The surface covered by this binder, on a predicted bacterial NTP pyrophosphohydrolase of the NUDIX family, was made largely of loops and neighbouring strands. It offered aromatic rings and prolines alongside polar and charged groups.

Target sequence: MKNSAGLLIYRNIDNRIEVFLVHPGGPFWKNKDAASWSIPKGEFEEGEDPLEAAKREFSEETNLEVPEGKLVALEPVKQPSRKIVHVWYLKGNLDDSLIRSNMFELEWPPKSGKMQEFPEVDKANWYSLGEAKYKIHKGQIAIIEQLEKALGLQPIMPLSEAENTRQGSLF

Starting sequence of the 73-residue helical minibinder: QLSPEELELFKSMLEFYRASKSSGLSKAAKKYLSSIDEEIVADMERYFENNPGINVEDLTKDELEEINDEIFQ

Backbone model:
């Protein structure tokens, strides 16, 4: 059984709620924008406290400090793969232009003998709730919906329905 | 319907998955593969279980498109 933990950071800018999302690096995700973004999150083992894992993964993926504030647990989200995602939300602000992600190496193209380095996260941005539902991985939309409920907001529709009909294809 | 670039990326993804089963990938590469949508990885696994003799390196563009359609139906 695999567990992931992550942070859903939101802010209120000019009376709009926005959430902080990150985009995975590497060649598979380079040209994919819709339904590919994620909260900062990562896997952890049973011996690690899930909240501490969420903070650790945030630092590894962004090299930013977790904003000060009250961390509030959401209900864990069970994905179709049976992976469980533990999420804490908090109100905060971050400069998304300052991210600096840890790097990893791949032999790319496969069997080329050419080792290349890629960031685990290649960009970050703030998205309104409607934009976030369009940008975020389909399995994480429930995380946005839980935030809406926690903040007393009416559910907001994703901005593009056409992109959702292709969610099951990498291309 | 896939561009040449998309076909090469898809072929690379299949090779990557196959290598992960043969212990041909580094720890970092296996972590990266696991970051891809797990439903897609599961569909690829099912495809290869049903087609055990396939050699990804020899696939034609038409064959790659058929496989892509089958996996992402």
């Amino acid at each position: 059984m695999k567990n992931s933990a992550g942070l859903l950071i939101y802010r209120n800018i000019d009376n709009r709620i926005e959430v902080f999302l990150v985009h995975p690096g590497g060649p598979f995700w380079k040209n994919k924008d819709a339904a590919s973004w994620s909260i900062p999150k990562g896997e952890f083992e049973e011996g690690e406290d899930p909240l501490e894992a969420a903070k650790r993964e945030f630092s590894e993926e962004t090299n930013l400090e977790v904003p000060e504030g009250k961390l509030v647990a959401l209900e864990p989200v069970k994905q179709p793969s049976r992976k469980i995602v533990h999420v804490w939300y908090l109100k905060g602000n971050l400069d998304d232009s300052l991210i600096r992600s840890n790097m990893f190496e791949l032999e790319w193209p496969p069997k080329s003998g050419k080792m290349q380095e890629f960031p685990e996260v290649d960009k970050a941005n703030w998205y309104s709730l409607g934009e976030a539902k369009y940008k975020i991985h389909k399995g994480q939309i429930a995380i946005i919906e839980q935030l809406e409920k926690a903040l007393g907001l009416q559910p907001i529709m994703p901005l593009s329905e056409a992109e959702n009909t292709r969610q099951g294809s990498l291309f | 319907q896939l561009s040449p670039e998309e076909l090469e990326l898809f072929k690379s993804m299949l090779e990557f998955y196959r290598a992960s089963k043969s212990s041909g990938l580094s720890k970092a590469a296996k972590k990266y593969l696991s970051s891809i949508d797990e439903e897609i990885v599961a569909d690829m696994e099912r495809y290869f279980e049903n087609n055990p003799g396939i050699n990804v390196e020899d696939l034609t563009k038409d064959e790659l498109e058929e496989i892509n359609d089958e996996i992402f139906q």

Nothing was measured in a laboratory: every structure and outcome was computed. Each variant carried one binder mutation and was compared with the reference, the best design up to that point.

## Variant 1: p.Glu38Ser

The p.Glu38Ser variant's predicted grip on the target was about as tight as before. In binder helix 3, glutamate had formed a salt bridge with target Lys83 and a hydrogen bond to Ser81, but lay near the like-charged Glu43. Serine kept only the packing on Ser81, while binder Met13 gained contact with target Phe171. Lost attraction and relieved repulsion may have cancelled. The starting design remained the reference.

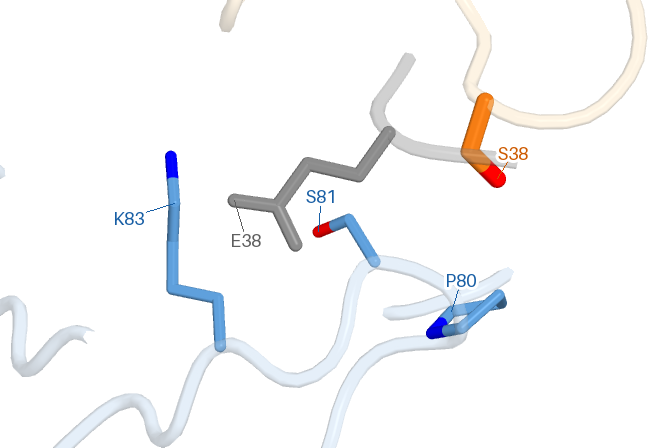
The p.Glu38Ser site, with the old side chain in gray, the new one in orange, and target Pro80, Ser81 and Lys83 in blue. Each close-up shows one of several predicted models, with close polar atoms joined by dashes; the text goes by what most predictions agree on, which may be fewer bonds.

## Variant 2: p.Leu2Pro

Predicted affinity with p.Leu2Pro was essentially unaltered. Leucine, in the binder's opening loop, had only grazed target Phe171, and proline made no lasting contact, so there was apparently little to lose. The mutation was not kept.

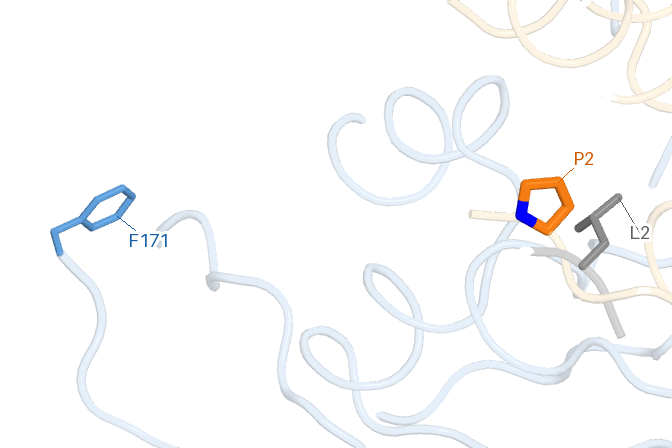
The p.Leu2Pro site beside target Phe171.

## Variant 3: p.Lys31Arg

The p.Lys31Arg variant's affinity was estimated to be close to that of the reference. Lysine in binder helix 2 had paired with target Glu120, and arginine bridged to both Glu120 and target Glu57. Binder Met13 also reached target Phe171. Either positive side chain seemed to suit this acidic patch, and lysine stayed.

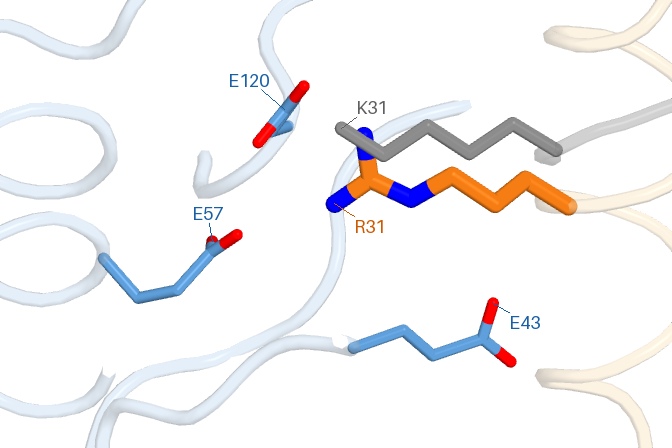
The p.Lys31Arg site with target Glu43, Glu57 and Glu120.

## Variant 4: p.Ser12Met

Following p.Ser12Met, the binder was expected to bind less tightly. Serine in helix 1 had rested against target Trp108 and Pro110. The methionine variant could not be placed reliably on the target, so contacts offered no explanation. It was discarded.

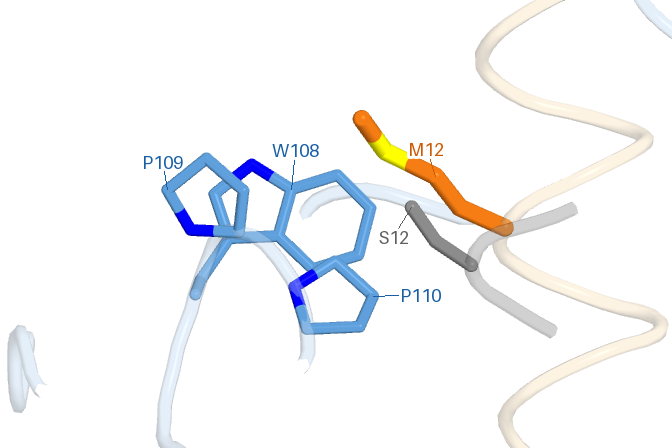
The p.Ser12Met site with target Trp108, Pro109 and Pro110.

## Variant 5: p.Phe72Met

As modelled, the p.Phe72Met variant bound about as tightly as the reference. This helix 4 position exchanged contact with target Ser169 for contact with Leu170, and binder Leu9 gained target Pro27. One hydrophobic side chain apparently served as well as the other, and phenylalanine was retained.

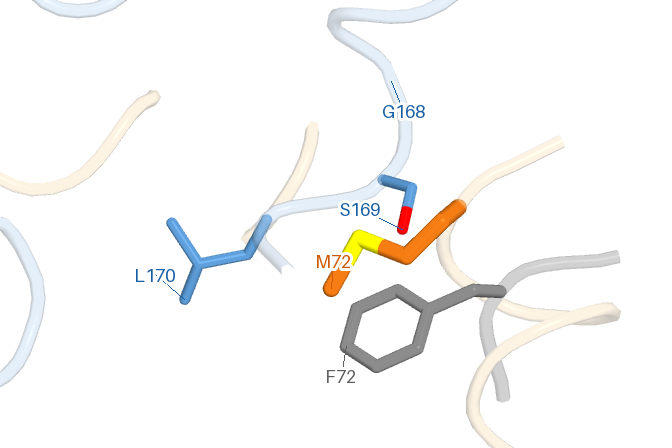
The p.Phe72Met site with target Gly168, Ser169 and Leu170.

## Variant 6: p.Glu39Tyr

With p.Glu39Tyr, predicted binding rose. Glutamate in helix 3 had touched only target Pro80, whereas tyrosine also lay against Lys138 and Gly139. Binder Glu38 gained contact with target Gln79, although binder Glu15 lost target Pro110. The broad ring probably covered this surface better than a charged carboxylate could. This variant became the reference.

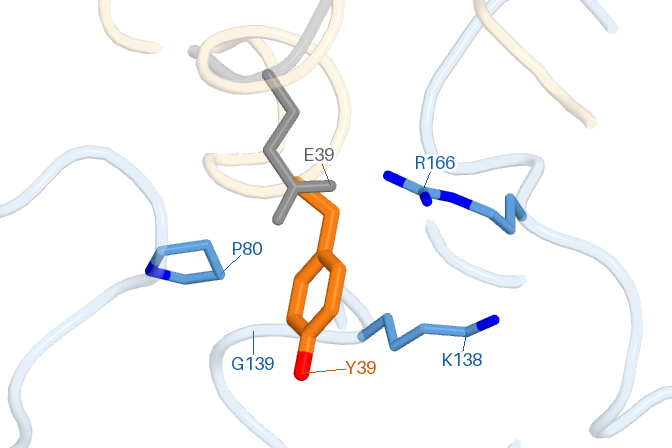
The p.Glu39Tyr site with target Pro80, Lys138, Gly139 and Arg166.

## Variant 7: p.Phe16Ile

The p.Phe16Ile variant's computed grip was far looser than before. Phenylalanine in helix 1 had nestled against target Phe28 and Leu106, and with isoleucine no dependable binding arrangement emerged. Both residues are hydrophobic, so the ring's reach or flat shape may have mattered. Phenylalanine stayed.

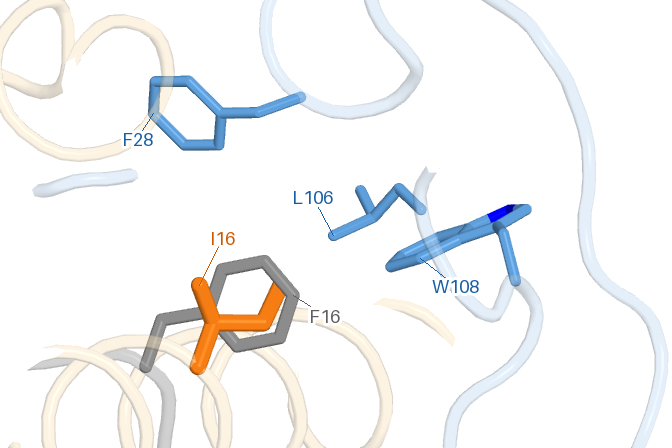
The p.Phe16Ile site with target Phe28, Leu106 and Trp108.

## Variant 8: p.Ser12Tyr

Predicted affinity with p.Ser12Tyr was improved. In helix 1, tyrosine kept serine's contacts with target Trp108 and Pro110, reached Phe28, and hydrogen-bonded to the backbone of Glu107. Binder Ser35 also gained contact with target Trp29. Since methionine had fared poorly here, the benefit probably came from a ring with a polar tip rather than from bulk alone. The new reference carried both Tyr12 and Tyr39.

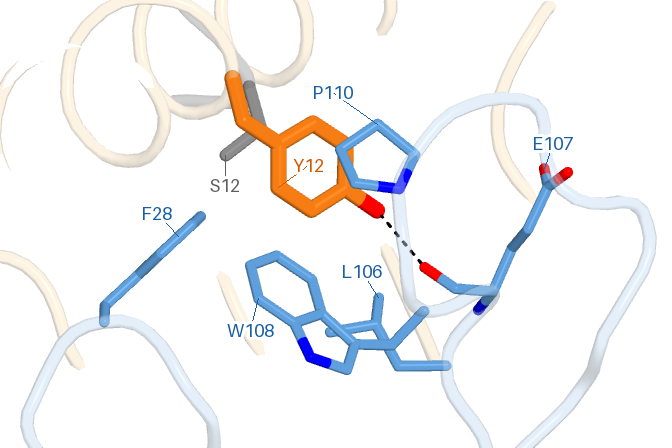
The p.Ser12Tyr site with target Phe28, Leu106, Glu107, Trp108 and Pro110.

## Variant 9: p.Ser34Ala

The p.Ser34Ala variant's affinity was estimated to be lower than that of the reference. Serine in helix 2 had only brushed target Lys41, Glu43 and Lys83, and alanine still brushed the last two. Nearby, however, binder Ser35 lost target Trp29, and binder Asp37 lost its packing on target Lys138 and its hydrogen bond to the Gly139 backbone. The cost may therefore have been indirect. Serine was retained.

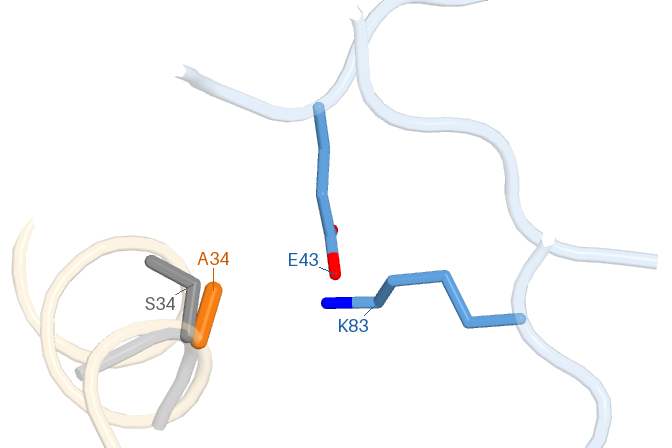
The p.Ser34Ala site with target Glu43 and Lys83.

## Variant 10: p.Asn68Met

Following p.Asn68Met, the binder was predicted to bind far less tightly. Asparagine in helix 4 had made only glancing contact with target Ser169, and the variant's position on the target was uncertain. So slight a contact did not explain so large a loss. The reference stood.

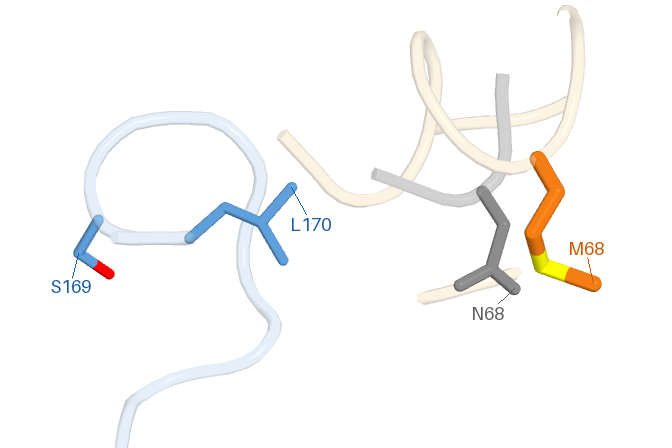
The p.Asn68Met site with target Ser169 and Leu170.

## Variant 11: p.Ala42Phe

As modelled, the p.Ala42Phe variant bound less tightly than the reference. Alanine in helix 3 had sat against target Pro80, but phenylalanine found no stable partner. Binder Leu9 gained target Phe28, yet binder Ser35 lost target Pro24 and a hydrogen bond to His137, and binder Asp37 lost its bond to the backbone of target Lys138. The ring may have been too large to fit without disturbing this region. Alanine stayed.

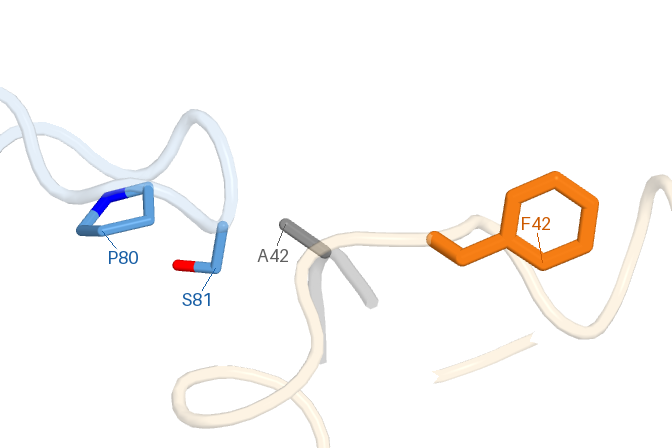
The p.Ala42Phe site with target Pro80 and Ser81.

## Variant 12: p.Ile36Phe

With p.Ile36Phe, predicted binding rose sharply. In the loop between binder helices 2 and 3, the reference's isoleucine had touched target Trp29, whereas phenylalanine engaged both Trp29 and Phe28. Binder Leu9 shifted from target Pro27 to Phe28, and binder Ser35 stopped packing on target Trp29. A ring probably complemented the two target rings better than a branched chain did. Phe36 joined the two tyrosines in the reference.

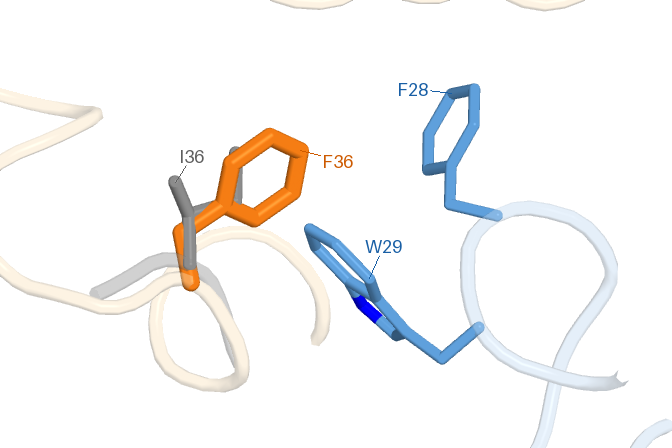
The p.Ile36Phe site with target Phe28 and Trp29.

## Variant 13: p.Asp37Gly

The p.Asp37Gly variant's predicted grip was much looser than before. Aspartate, in the same binder loop, had lain against target His137 and Lys138 and hydrogen-bonded to the backbone of Lys138 and Gly139. Glycine scarcely reached His137. Carboxylates are good partners for backbone amides, so the mutation probably removed an anchor and may also have made the loop more flexible. It was discarded.

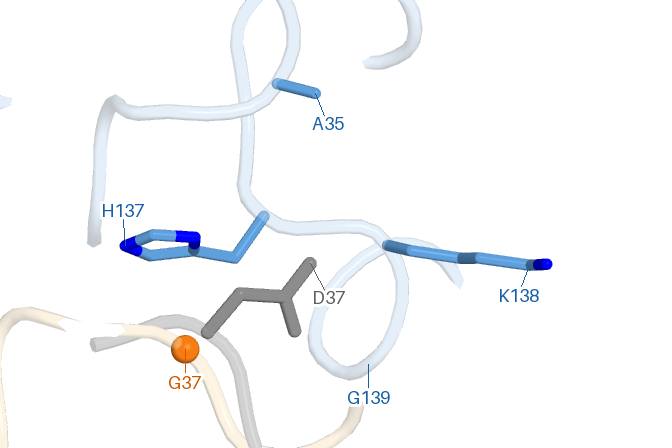
The p.Asp37Gly site with target Ala35, His137, Lys138 and Gly139.

## Variant 14: p.Pro4Lys

Computed affinity with p.Pro4Lys was effectively unaltered. Neither side chain at this early helix 1 position made lasting contact with the target, which probably explained the result. Proline stayed.

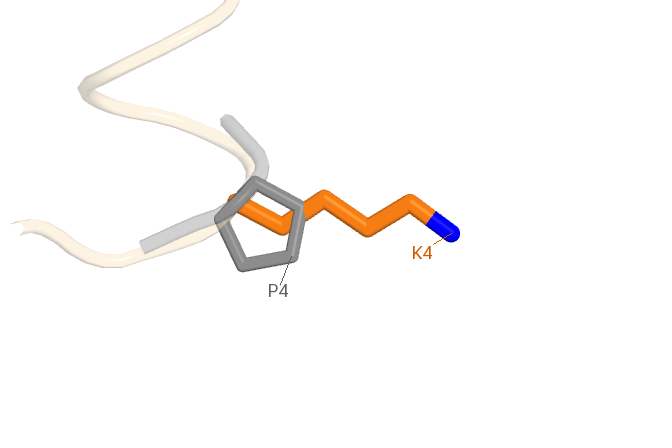
The p.Pro4Lys site, with no target residue near enough to be drawn.

## Variant 15: p.Tyr12Phe

The p.Tyr12Phe variant's affinity was estimated to be far below that of the reference. Tyrosine in helix 1 had contacted target Trp108, Pro109 and Pro110; phenylalanine lost Pro109 but added Phe28 and Leu106. Binder Met13 lost target Trp29, binder Tyr32 traded target Pro27 for Gly25, and binder Glu57 gained packing on target Lys111.

The hydroxyl seemed important, being the only chemical difference. However, its earlier bond to target Glu107 was no longer seen in the reference, so the contacts did not fully explain the loss. Tyrosine was retained.

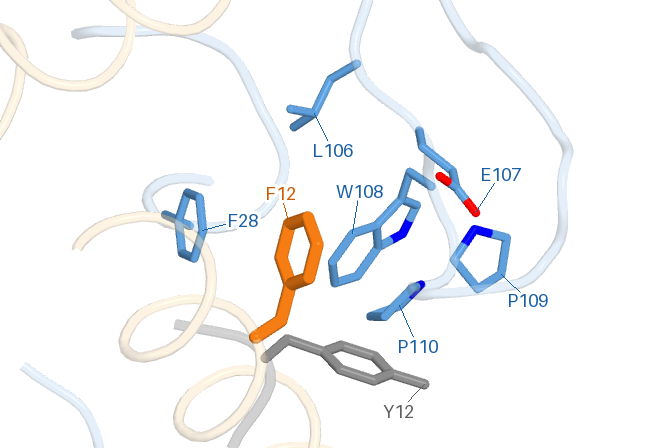
The p.Tyr12Phe site with target Phe28 and Leu106 through Pro110.

## Variant 16: p.Ala42Asp

Following p.Ala42Asp, the binder was expected to bind much less tightly. Alanine in helix 3 now touched target Pro80 and Ser81, and aspartate kept only Pro80. Binder Glu38 lost its hydrogen bond to target Ser81, while binder Met13 and Asp37 lost packing on target Trp29 and Lys138, respectively. Together with the phenylalanine result, this suggested a close fit that tolerated neither bulk nor negative charge. Alanine stayed.

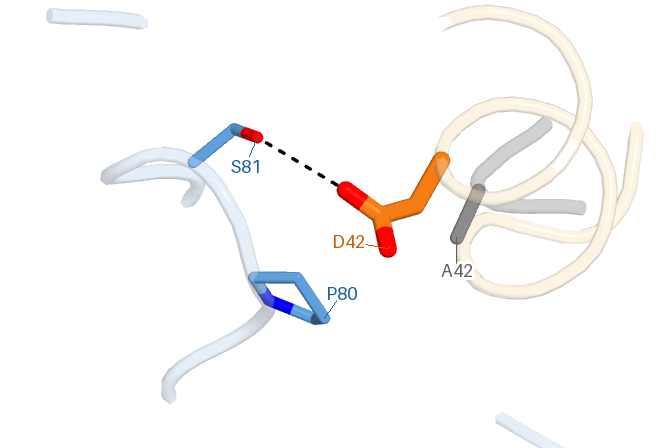
The p.Ala42Asp site with target Pro80 and Ser81.

## Variant 17: p.Ser35Tyr

As modelled, the p.Ser35Tyr variant bound far less tightly than the reference. Serine in helix 2 had hydrogen-bonded to target Trp29. Tyrosine lost that bond but kept the backbone bond to target His137, touched Pro24, and both packed against and hydrogen-bonded to Glu61 and Glu120. Binder Lys31 and Ser34 gained contacts too.

Against these gains, binder Met13, Tyr32 and Asp37 lost packing on target Trp29, Pro27 and Lys138, respectively. Accommodating the ring may have disturbed interactions worth more than the new ones. The reference stood.

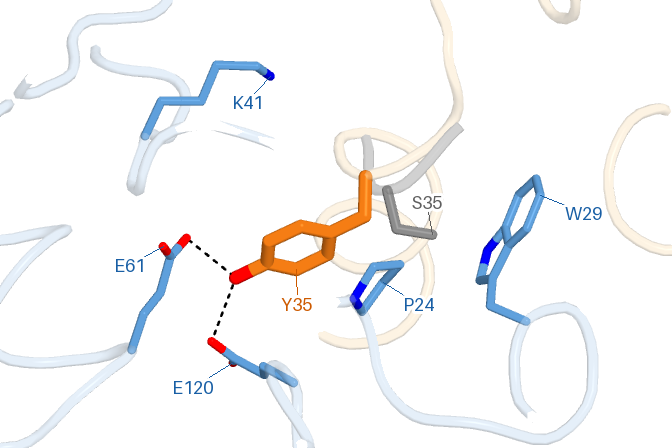
The p.Ser35Tyr site with target Pro24, Trp29, Lys41, Glu61 and Glu120.

## Variant 18: p.Tyr32Val

With p.Tyr32Val, predicted binding dropped. Tyrosine in helix 2 had hydrogen-bonded to the backbone of target Gly25 and Phe28 while lying against Gly26 through Trp29, Phe104 and Leu106. Valine kept only the packing on Phe28, Phe104 and Leu106. Binder Met13 lost target Trp29, although binder Lys31 gained packing on target Glu120. Valine's shorter reach and lack of a hydroxyl probably accounted for the decline, and tyrosine stayed.

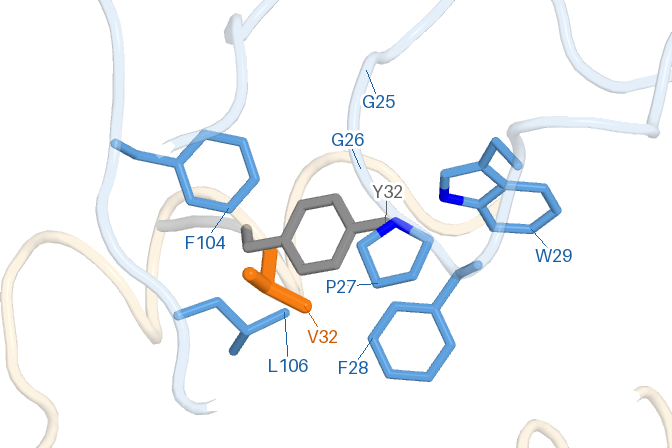
The p.Tyr32Val site with target Gly25 through Trp29, Phe104 and Leu106.

## The resulting design

The best design combined p.Ser12Tyr, p.Ile36Phe and p.Glu39Tyr. It was predicted to bind far better than the starting design, with a confidently modelled interface.

Final sequence: QLSPEELELFKYMLEFYRASKSSGLSKAAKKYLSSFDEYIVADMERYFENNPGINVEDLTKDELEEINDEIFQ

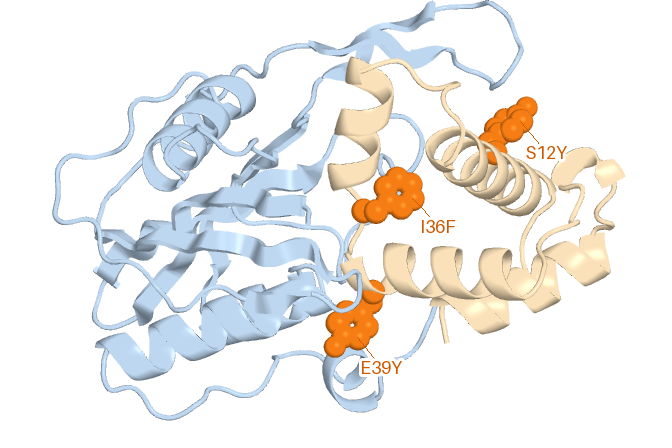
The whole final complex, with the target in pale blue, the binder in pale orange, and side chains that differ from the start as orange spheres.

The predictions favored aromatic side chains against the target's hydrophobic surface around Phe28, Trp29, Leu106 and Trp108: phenylalanine at binder positions 16 and 36, and tyrosine at 12 and 32, with binder Leu9 and Met13 packing alongside. Another tyrosine, at 39, spanned target Pro80, Lys138 and Gly139. Among the binder's polar residues, they favored Asp37 against the target backbone and serines at 34 and 35, and accepted either lysine or arginine at 31, facing target glutamates. Binder position 42 did best with a small, uncharged alanine, while the substitutions tried at 2, 4, 38 and 72 made little difference.

In the binder, the predictions argued against branched aliphatic residues at 16, 32 and 36, methionine or phenylalanine at 12, bulky rings at 35 or 42, and negative charge at 42. They also disfavored glycine at 37, alanine at 34 and methionine at 68, even though the last two positions scarcely met the target.